The target is the Holliday junction branch migration complex subunit RuvA from Xylella fastidiosa.

Target sequence: MIGRLRGVLTSKTPPWLVVDVCGVGYELEVPMSTFCELPDVGYEVNLFTHYTQKDDSAALYGFLSESERRLFRHLQRVSGIGTKIALAILSSVSVDTFAGLIQAGDANALTVIPGVGKKTAERMLVELRDRAADFNNGISTSGKLNLDTVSEAALALQQLGYKPAEAARMARDAGTESDDVAIVIKKALQTVLR

Starting minibinder sequence: SSEERVEYVRLEVLLNPAKTVIYFLRQEDKEEAEEAAEYYREVKEAFKRGASAEEIREMLEKLIEMIEEAIEKIERKKAQ

Structure prediction before any mutation:
Amino acid sequence: MIGRLRGVLTSKTPPWLVVDVCGVGYELEVPMSTFCELPDVGYEVNLFTHYTQKDDSAALYGFLSESERRLFRHLQRVSGIGTKIALAILSSVSVDTFAGLIQAGDANALTVIPGVGKKTAERMLVELRDRAADFNNGISTSGKLNLDTVSEAALALQQLGYKPAEAARMARDAGTESDDVAIVIKKALQTVLR
Amino acid sequence: SSEERVEYVRLEVLLNPAKTVIYFLRQEDKEEAEEAAEYYREVKEAFKRGASAEEIREMLEKLIEMIEEAIEKIERKKAQ
């Protein structure tokens, strides 16, 4: 619903912010690590946001990067992890560090993160293992060739009118054999048109 | 190894408390907190370049000392 905000920071009361966007003050919560790195009141900020609406309340959360927001969303799908623990994880370690711990299967290292016990760490390993690449902006750790070409092809497909998720899927499905962005786009379109 | 990852994470999670204390010190007295804030950025850069756990530990120990010194200076100013 609300995916990004660009506006002037008018209030900083930890961990809450108010961002003014053309006269509308959006109240949002950020990871404390993000809060401490934002500029002073009066300066412009650009935040990736996650909007939630439950029953009779709504909340907006802000992040400095897309990968942080993606990790926030994935964490909350793990049983026993709500917004409070997810924000604590994002405040404690980088997305890259966290993804590396999941990929390594290292429950012991995960428990060092405040708010993460042994049971939670084991659940994260089970439920997030296949999602680790999504945290890093969808970058695969396999085949570096496919990563750059696939990303360029996905952007081109979006310009041709395909939705971002569809464009990314089409580019991934086509991108296993070639360094050439044009060939990846051609294959992706051929698959859809057939 | 798991032991190396545990040590790395242990050091990394200390960055948040340190940054938070520096943030509040800067709200009280920006000038007295600036040296710690600048050194915090060097510690963060050391993590980014993959510095050893031993180097990072030494840097964090120095940062904590700088934070403690800043706290003492600010408290003395408030007592005057």

Nothing here is measured: every structure and every change in binding is a model's prediction.

## Mutant 1: E12H

On helix 1 of the binder, E12 lies against the target's V93 and T97 and hydrogen bonds to T97 and the S94 backbone. What does E12H do?

Result: This mutant is expected to be a much weaker binder than the starting design, which is kept. H12 bonds to the target backbone at S92 and S94 but loses the hydrogen bond to T97. Binder V13 and F24 also leave target P114 and P14, respectively. A rigid ring probably cannot meet both the threonine hydroxyl and the backbone as a carboxylate does.

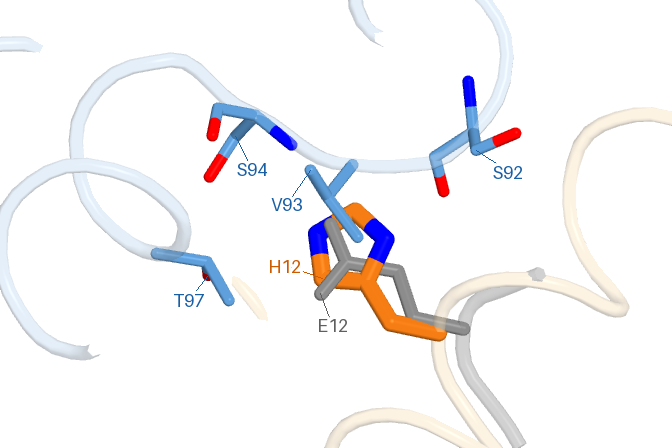
E12H is shown with the old side chain in gray, the new one in orange, and target S92, V93, S94 and T97 in blue. Here and below, any dashes link polar atoms that lie close in one sampled model; only those that persist from model to model count as bonds in the text.

## Mutant 2: R5K+V6N+Y8N+N16H

Binder R5 rests on target L101 and A104 and forms a salt bridge with D106. Binder V6 touches target N108 and A109, Y8 grazes target T97, and N16 meets target S91. How does R5K+V6N+Y8N+N16H fare?

Result: A far weaker binder is expected, so the starting design stays. The mutant cannot be placed reliably on the target. Losing arginine's reach and valine's nonpolar surface may contribute, but no single swap can be blamed.

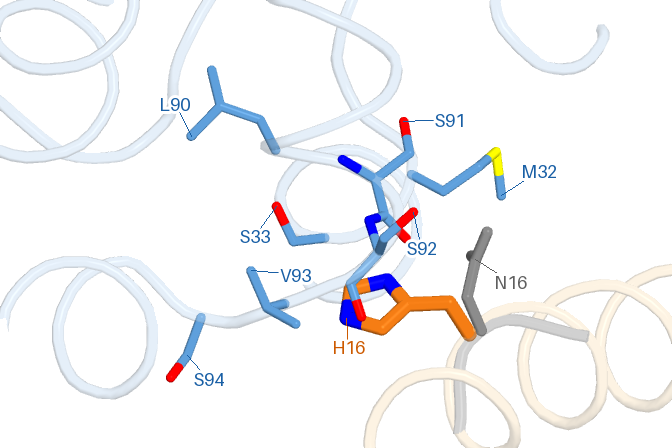
N16H is shown with target M32, S33 and L90 through S94.

## Mutant 3: V13Q

Binder V13, midway along helix 1, sits against target S92 and P114. What follows from the longer, polar side chain of V13Q?

Result: It is expected to be a weaker binder than the starting design and is dropped. Q13 still touches target S92 and bonds to the V112 backbone, but it leaves P114. The new hydrogen bond apparently does not repay the loss of a compact nonpolar fit against the proline ring.

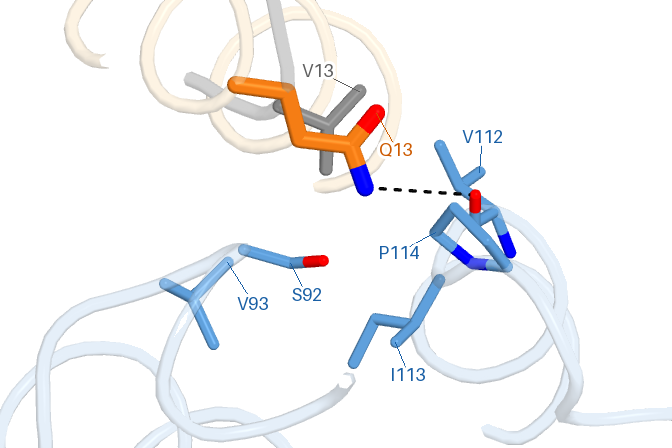
V13Q is shown with target S92, V93, V112, I113 and P114.

## Mutant 4: V6W+Y8S+E12H+K19W

Binder V6 contacts target N108 and A109, Y8 skims target T97, and E12 bonds to target S94 and T97. Binder K19 touches target C36, bonds to the S33 backbone and pairs with the charge of E37. What happens with V6W+Y8S+E12H+K19W?

Result: The starting design holds, as this is expected to be a much weaker binder. No dependable bound arrangement emerges. E12H is unfavorable even alone, and the tryptophans may compound that by adding bulk and removing lysine's charge.

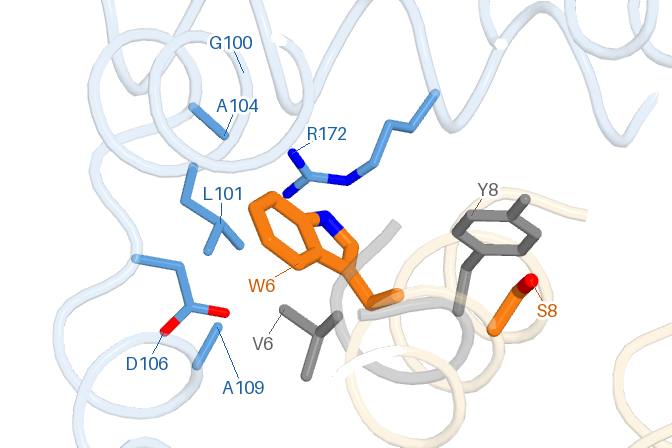
V6W and Y8S are shown near target L101, A104, D106 and A109, with the old binder laid onto the new pose.

## Mutant 5: V9I

Binder V9 nestles against the hydrophobic target residues L101 and V112. Does the extra carbon of V9I matter?

Result: The mutant is expected to be a weaker binder than the starting design and is set aside. I9 keeps the same partners, but binder R5, a helical turn away, no longer rests on target L101, A104 and D106. The larger side chain may crowd its neighbor off this patch, and new contacts from binder Y8 to target K144 and L145 do not seem to compensate.

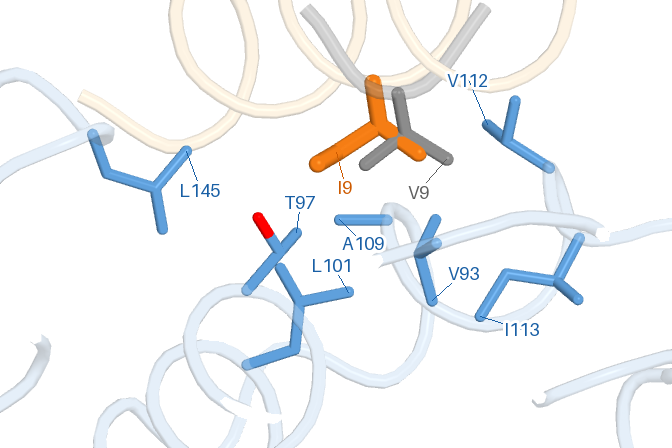
V9I is shown among target residues including L101, V112 and L145.

## Mutant 6: V13Y+K19I

Binder V13 touches target S92 and P114, while K19 engages target S33, C36 and E37. What is the effect of V13Y+K19I?

Result: A weaker binder is expected, leaving the starting design ahead. The binder shifts on the target. Y13 contacts target S92 and V112 and bonds to K186, but gives up P114, and I19 retains only target C36. Either the bulk at position 13 or the loss of lysine's salt bridge and hydrogen bond could be responsible.

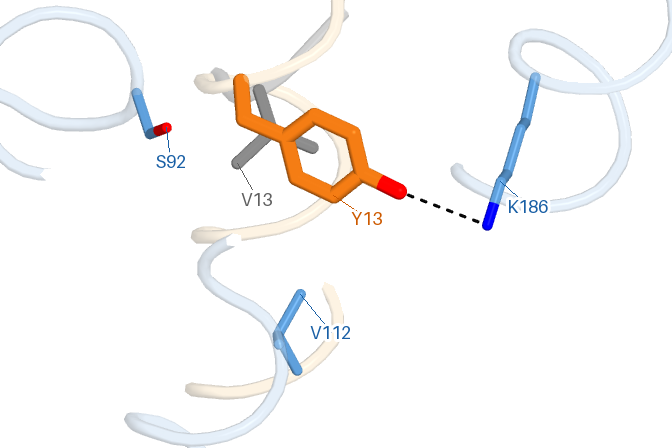
V13Y is shown with target S92, V112 and K186, with the old binder laid onto the new pose.

## Mutant 7: Y23V+K30N

Binder Y23, late in helix 1, leans on target F35 and C36. Binder K30, in helix 2, only brushes target D40. How does Y23V+K30N compare?

Result: This pair is expected to give a weaker binder than the starting design and is not kept. The binder moves, placing V23 against target L147, T149 and E152, while N30 has no lasting partner. Valine may be too short to replace the aromatic ring on target F35 and C36, though the two swaps are not tested separately.

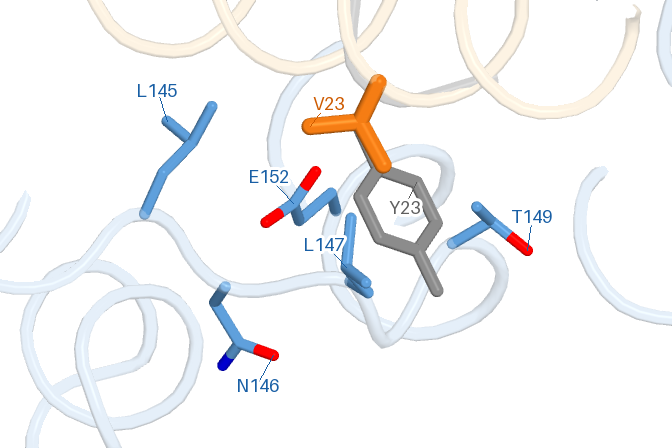
Y23V is shown near target L147, T149 and E152, with the old binder laid onto the new pose.

## Mutant 8: V6Y

Binder V6 lies on target N108 and A109. What does an aromatic ring do here in V6Y?

Result: The starting design stays, because the mutant is expected to be a weaker binder. Y6 touches target N108 and V112 but leaves A109. Farther along, binder V13 loses target S92 and binder F24 loses target P14, suggesting that the ring disturbs how the whole helix sits.

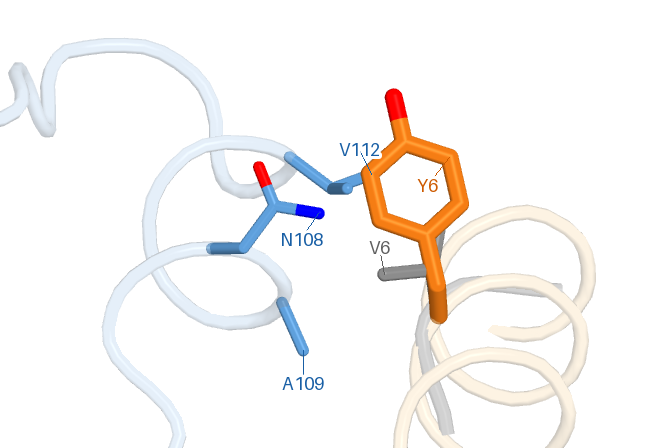
V6Y is shown with target N108, A109 and V112.

## Mutant 9: N16T

Binder N16, in helix 1, touches target S91 without a hydrogen bond. What comes of N16T?

Result: It is expected to be a stronger binder and becomes the best design so far. T16 bonds to the target's S91 backbone and contacts M32 and S33, while binder R10 picks up target V112. Threonine offers both a hydroxyl and a methyl group, which probably suits a site with exposed backbone beside a methionine.

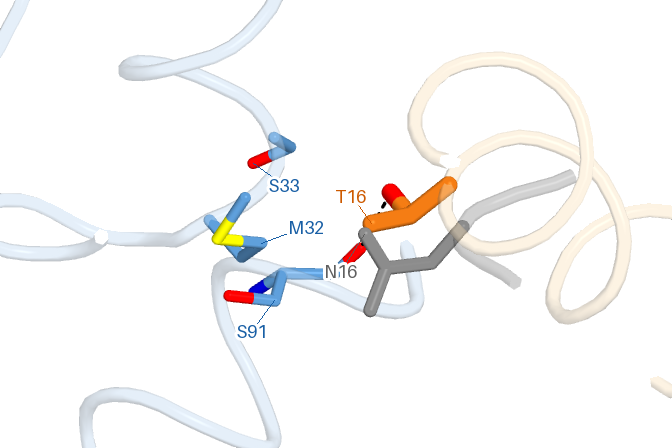
N16T is shown with target M32, S33 and S91.

## Mutant 10: E55K

Binder E55, in helix 3, has no regular contact with the target. Does reversing its charge with E55K make a difference?

Result: Binding is expected to be about the same, so the N16T design is retained. K55 also stays clear of the target, which probably explains why its charge matters little.

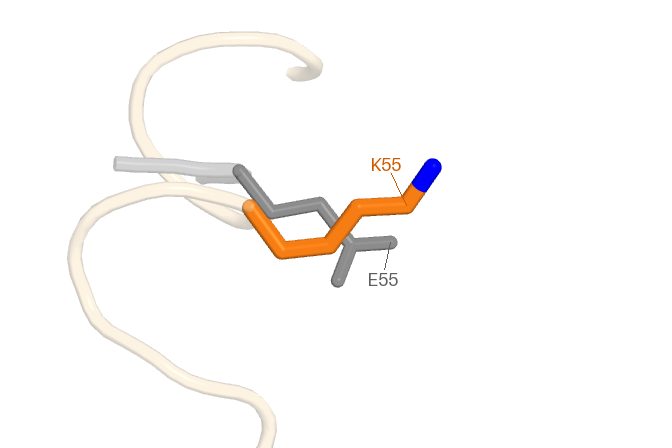
E55K is shown with no target residue close enough to draw.

## Mutant 11: T16N+P17R+R26K+K48L

Binder T16 touches target M32 and S33 and bonds to the S91 backbone. Binder P17 and R26 in helix 1, and K48 in helix 2, have no consistent target partners. What does T16N+P17R+R26K+K48L yield?

Result: A stronger binder than the N16T design is expected, and all four swaps are carried forward. The restored N16 now bonds to the target's S92 backbone, R17 grazes target P114, and binder F24 gains target M32. K26 and L48 stay off the interface. Proline lacks the backbone NH that a helix uses for hydrogen bonding, so replacing it may let helix 1 settle better, but no mutant isolates that swap.

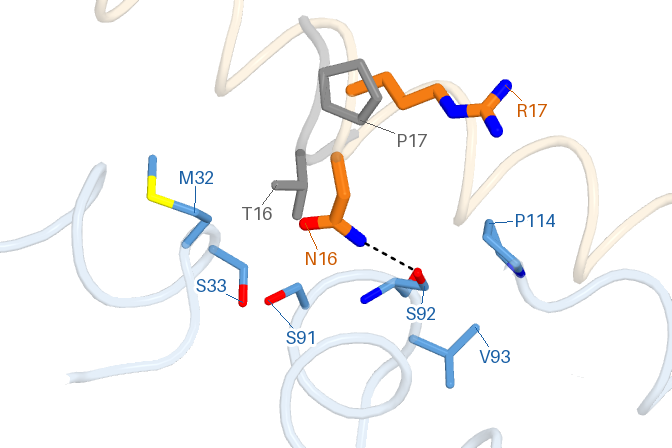
T16N and P17R are shown with target M32, S33, S91, S92, V93 and P114.

## Mutant 12: I64V

Binder I64, in helix 3, makes no sustained target contact. What happens when I64V shortens it by a carbon?

Result: The mutant is expected to be a weaker binder than the best design so far and is discarded. The binder repositions, bringing V64 against target L160 and breaking the salt bridge between binder K44 and target E37. That loss may contribute, but the contacts do not explain why so small a swap moves the binder.

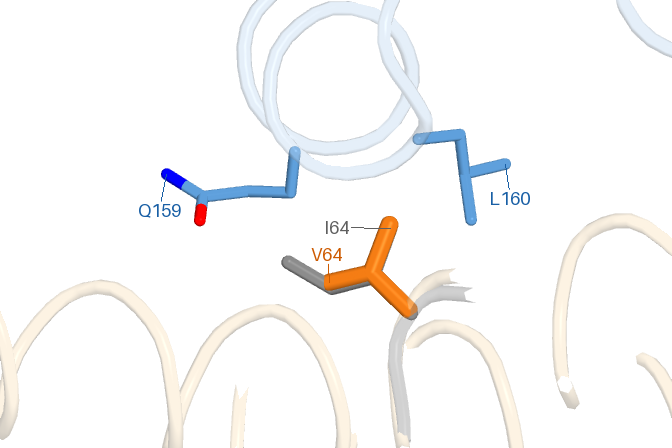
I64V is shown with target Q159 and L160, with the old binder laid onto the new pose.

## Mutant 13: K73A

Binder K73, farther along helix 3, also lies outside the interface. What does K73A change?

Result: An equally strong binder is expected, more or less, and the swap is not adopted. A73 finds no target partner either, so the lysine seems to contribute little.

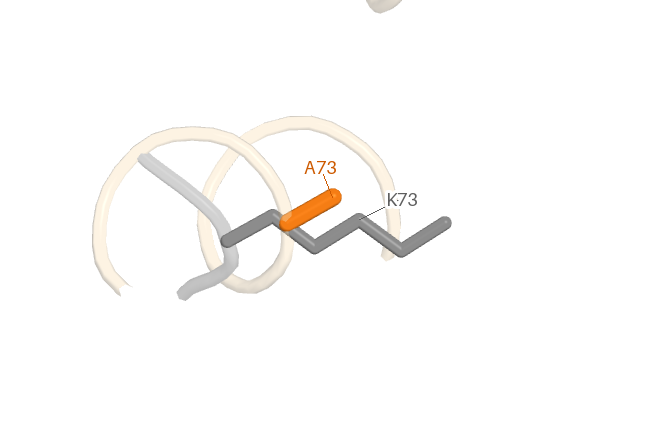
K73A is shown with no target residue within drawing range.

## Mutant 14: I64G

In the best design so far, binder I64 still has no regular target partner. What if I64G removes its side chain altogether?

Result: Predicted binding is essentially unchanged, and isoleucine stays. G64 is off the interface, while binder Y8 gains target L145 and L147 and binder R10 gains target V112. Since glycine is tolerated, a simple need for bulk cannot explain the I64V outcome.

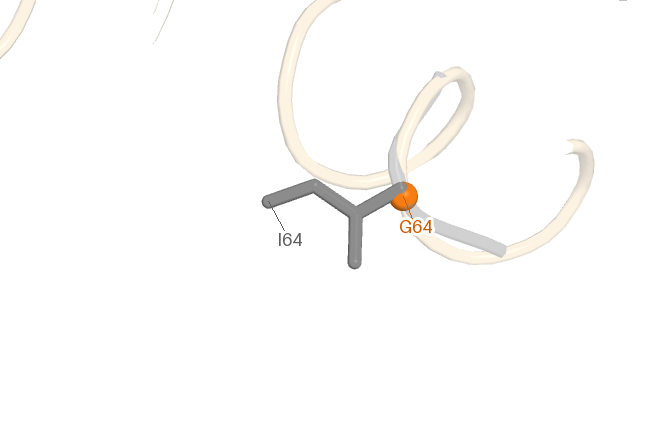
I64G is shown with the old binder laid onto the new pose and no target residue near enough to draw.

## Mutant 15: V9Y+F24I

Binder V9 sits on target L101 and V112, and binder F24 covers target P14 and M32. How does V9Y+F24I turn out?

Result: It is expected to be a far weaker binder than the best design so far and is rejected. Its placement is too uncertain to assign contacts. Tyrosine may overfill a site where even isoleucine is unfavorable, and losing the ring at position 24 could add to the cost.

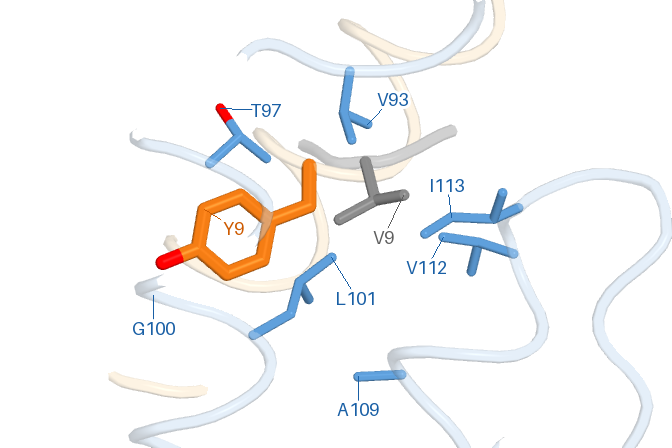
V9Y is shown among target residues including V93, T97, L101 and V112.

## Mutant 16: I56V+K73A

Neither I56 nor K73, both in the binder's helix 3, keeps contact with the target. What does I56V+K73A do?

Result: A slightly stronger binder is expected, and both swaps join the best design so far. Neither new residue engages the target, although binder Y8 now rests on target T97. K73A alone makes little difference, which points to I56V or the combination. The small gain is presumably indirect.

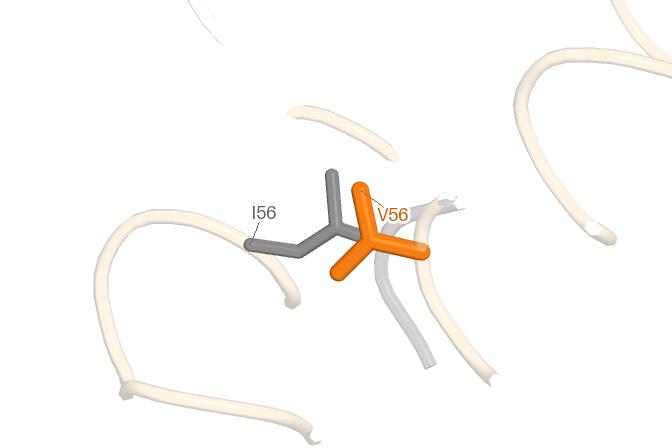
I56V is shown with no target residue close enough to appear.

## Mutant 17: S2H+E12H+T20Y+Y23M

Binder S2 hydrogen bonds to target D106, and E12 to target S94 and T97. Binder T20 touches target C36, and Y23 lies on target F35 and C36. What is the outcome of S2H+E12H+T20Y+Y23M?

Result: The best design so far stands, with this mutant expected to be a much weaker binder. No trustworthy complex is predicted. E12H is a likely contributor given its effect on the starting design, but the other swaps also alter contact residues toward both ends of helix 1.

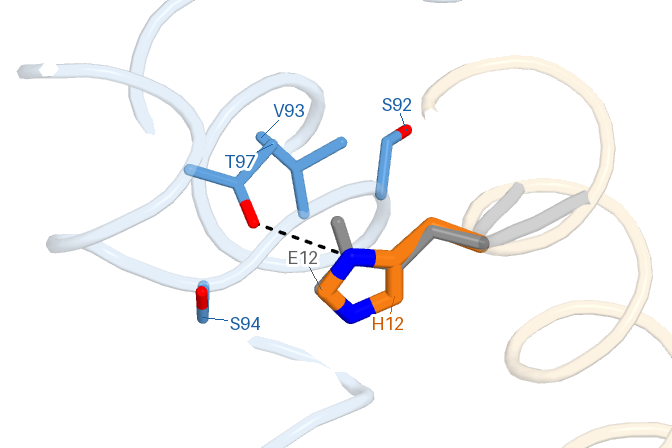
E12H is shown with target S92, V93, S94 and T97.

## Mutant 18: N16R+E32D

Binder N16 bonds to the target's S92 backbone, while binder E32, in helix 2, has no persistent partner. Where does N16R+E32D land?

Result: It is expected to bind about as well as the best design so far and is not taken up. R16 bonds to the target backbone at L90, S91 and V93, and binder Y23 bonds to target K12. However, binder K19 loses target S33, and binder E12 no longer lies snugly against target T97. The gains and losses plausibly cancel.

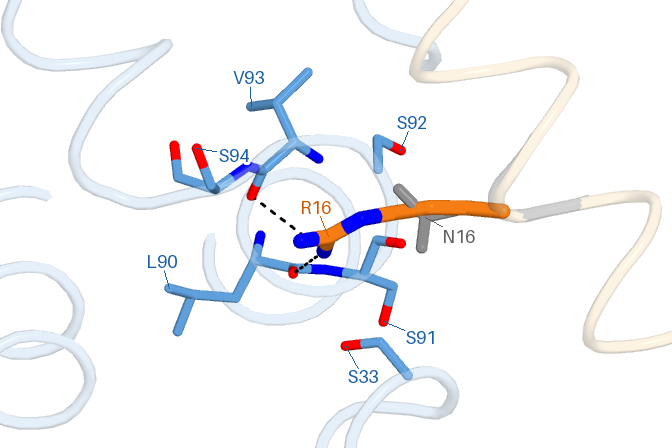
N16R is shown with target S33 and L90 through S94.

## The best design and what the target favors

Mutant 16 is the best overall. It differs from the start by P17R+R26K+K48L+I56V+K73A and is expected to be a much stronger binder than the starting design.

Final sequence: SSEERVEYVRLEVLLNRAKTVIYFLKQEDKEEAEEAAEYYREVKEAFLRGASAEEVREMLEKLIEMIEEAIEAIERKKAQ

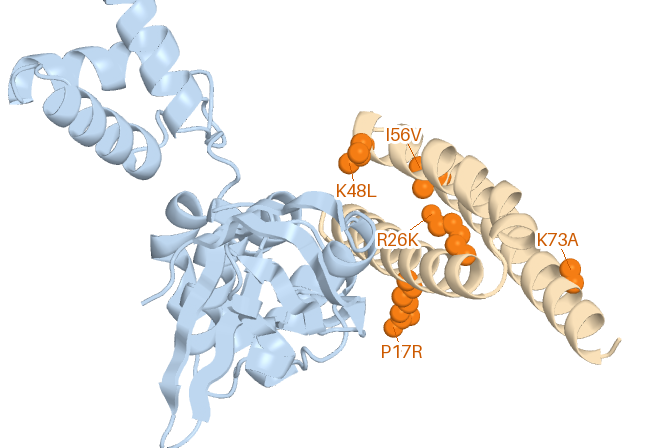
The final complex is shown with the target in pale blue, the binder in pale orange, and side chains that differ from the start as orange spheres.

The predictions favor an interface carried by binder helix 1, with compact nonpolar side chains on successive turns: V6 on target N108, A109 and V112, V9 on target L101 and V112, and V13 on target P114. Each larger residue tried alone at these positions weakens predicted binding. Farther along, the favored design keeps aromatic rings, with Y23 on target F35 and C36 and F24 on target P14 and M32, although these are only changed in combination with other swaps.

Among the polar contacts, the clearest predicted preference is for glutamate over histidine at binder position 12, bonding to target S94 and T97. The favored design also pairs binder S2 and R5 with target D106, and binder K19 and K44 with target E37, so that positive charges meet both acids. Binder position 16 is more flexible, accepting asparagine, threonine or arginine as hydrogen bond partners for the target backbone around S91 and S92.

Overall, the predictions favor preserving these contacts while adjusting residues outside them, perhaps including the proline within helix 1. They argue against enlarging the interface valines, replacing several contact residues at once, or giving up a close nonpolar fit merely to add a hydrogen bond.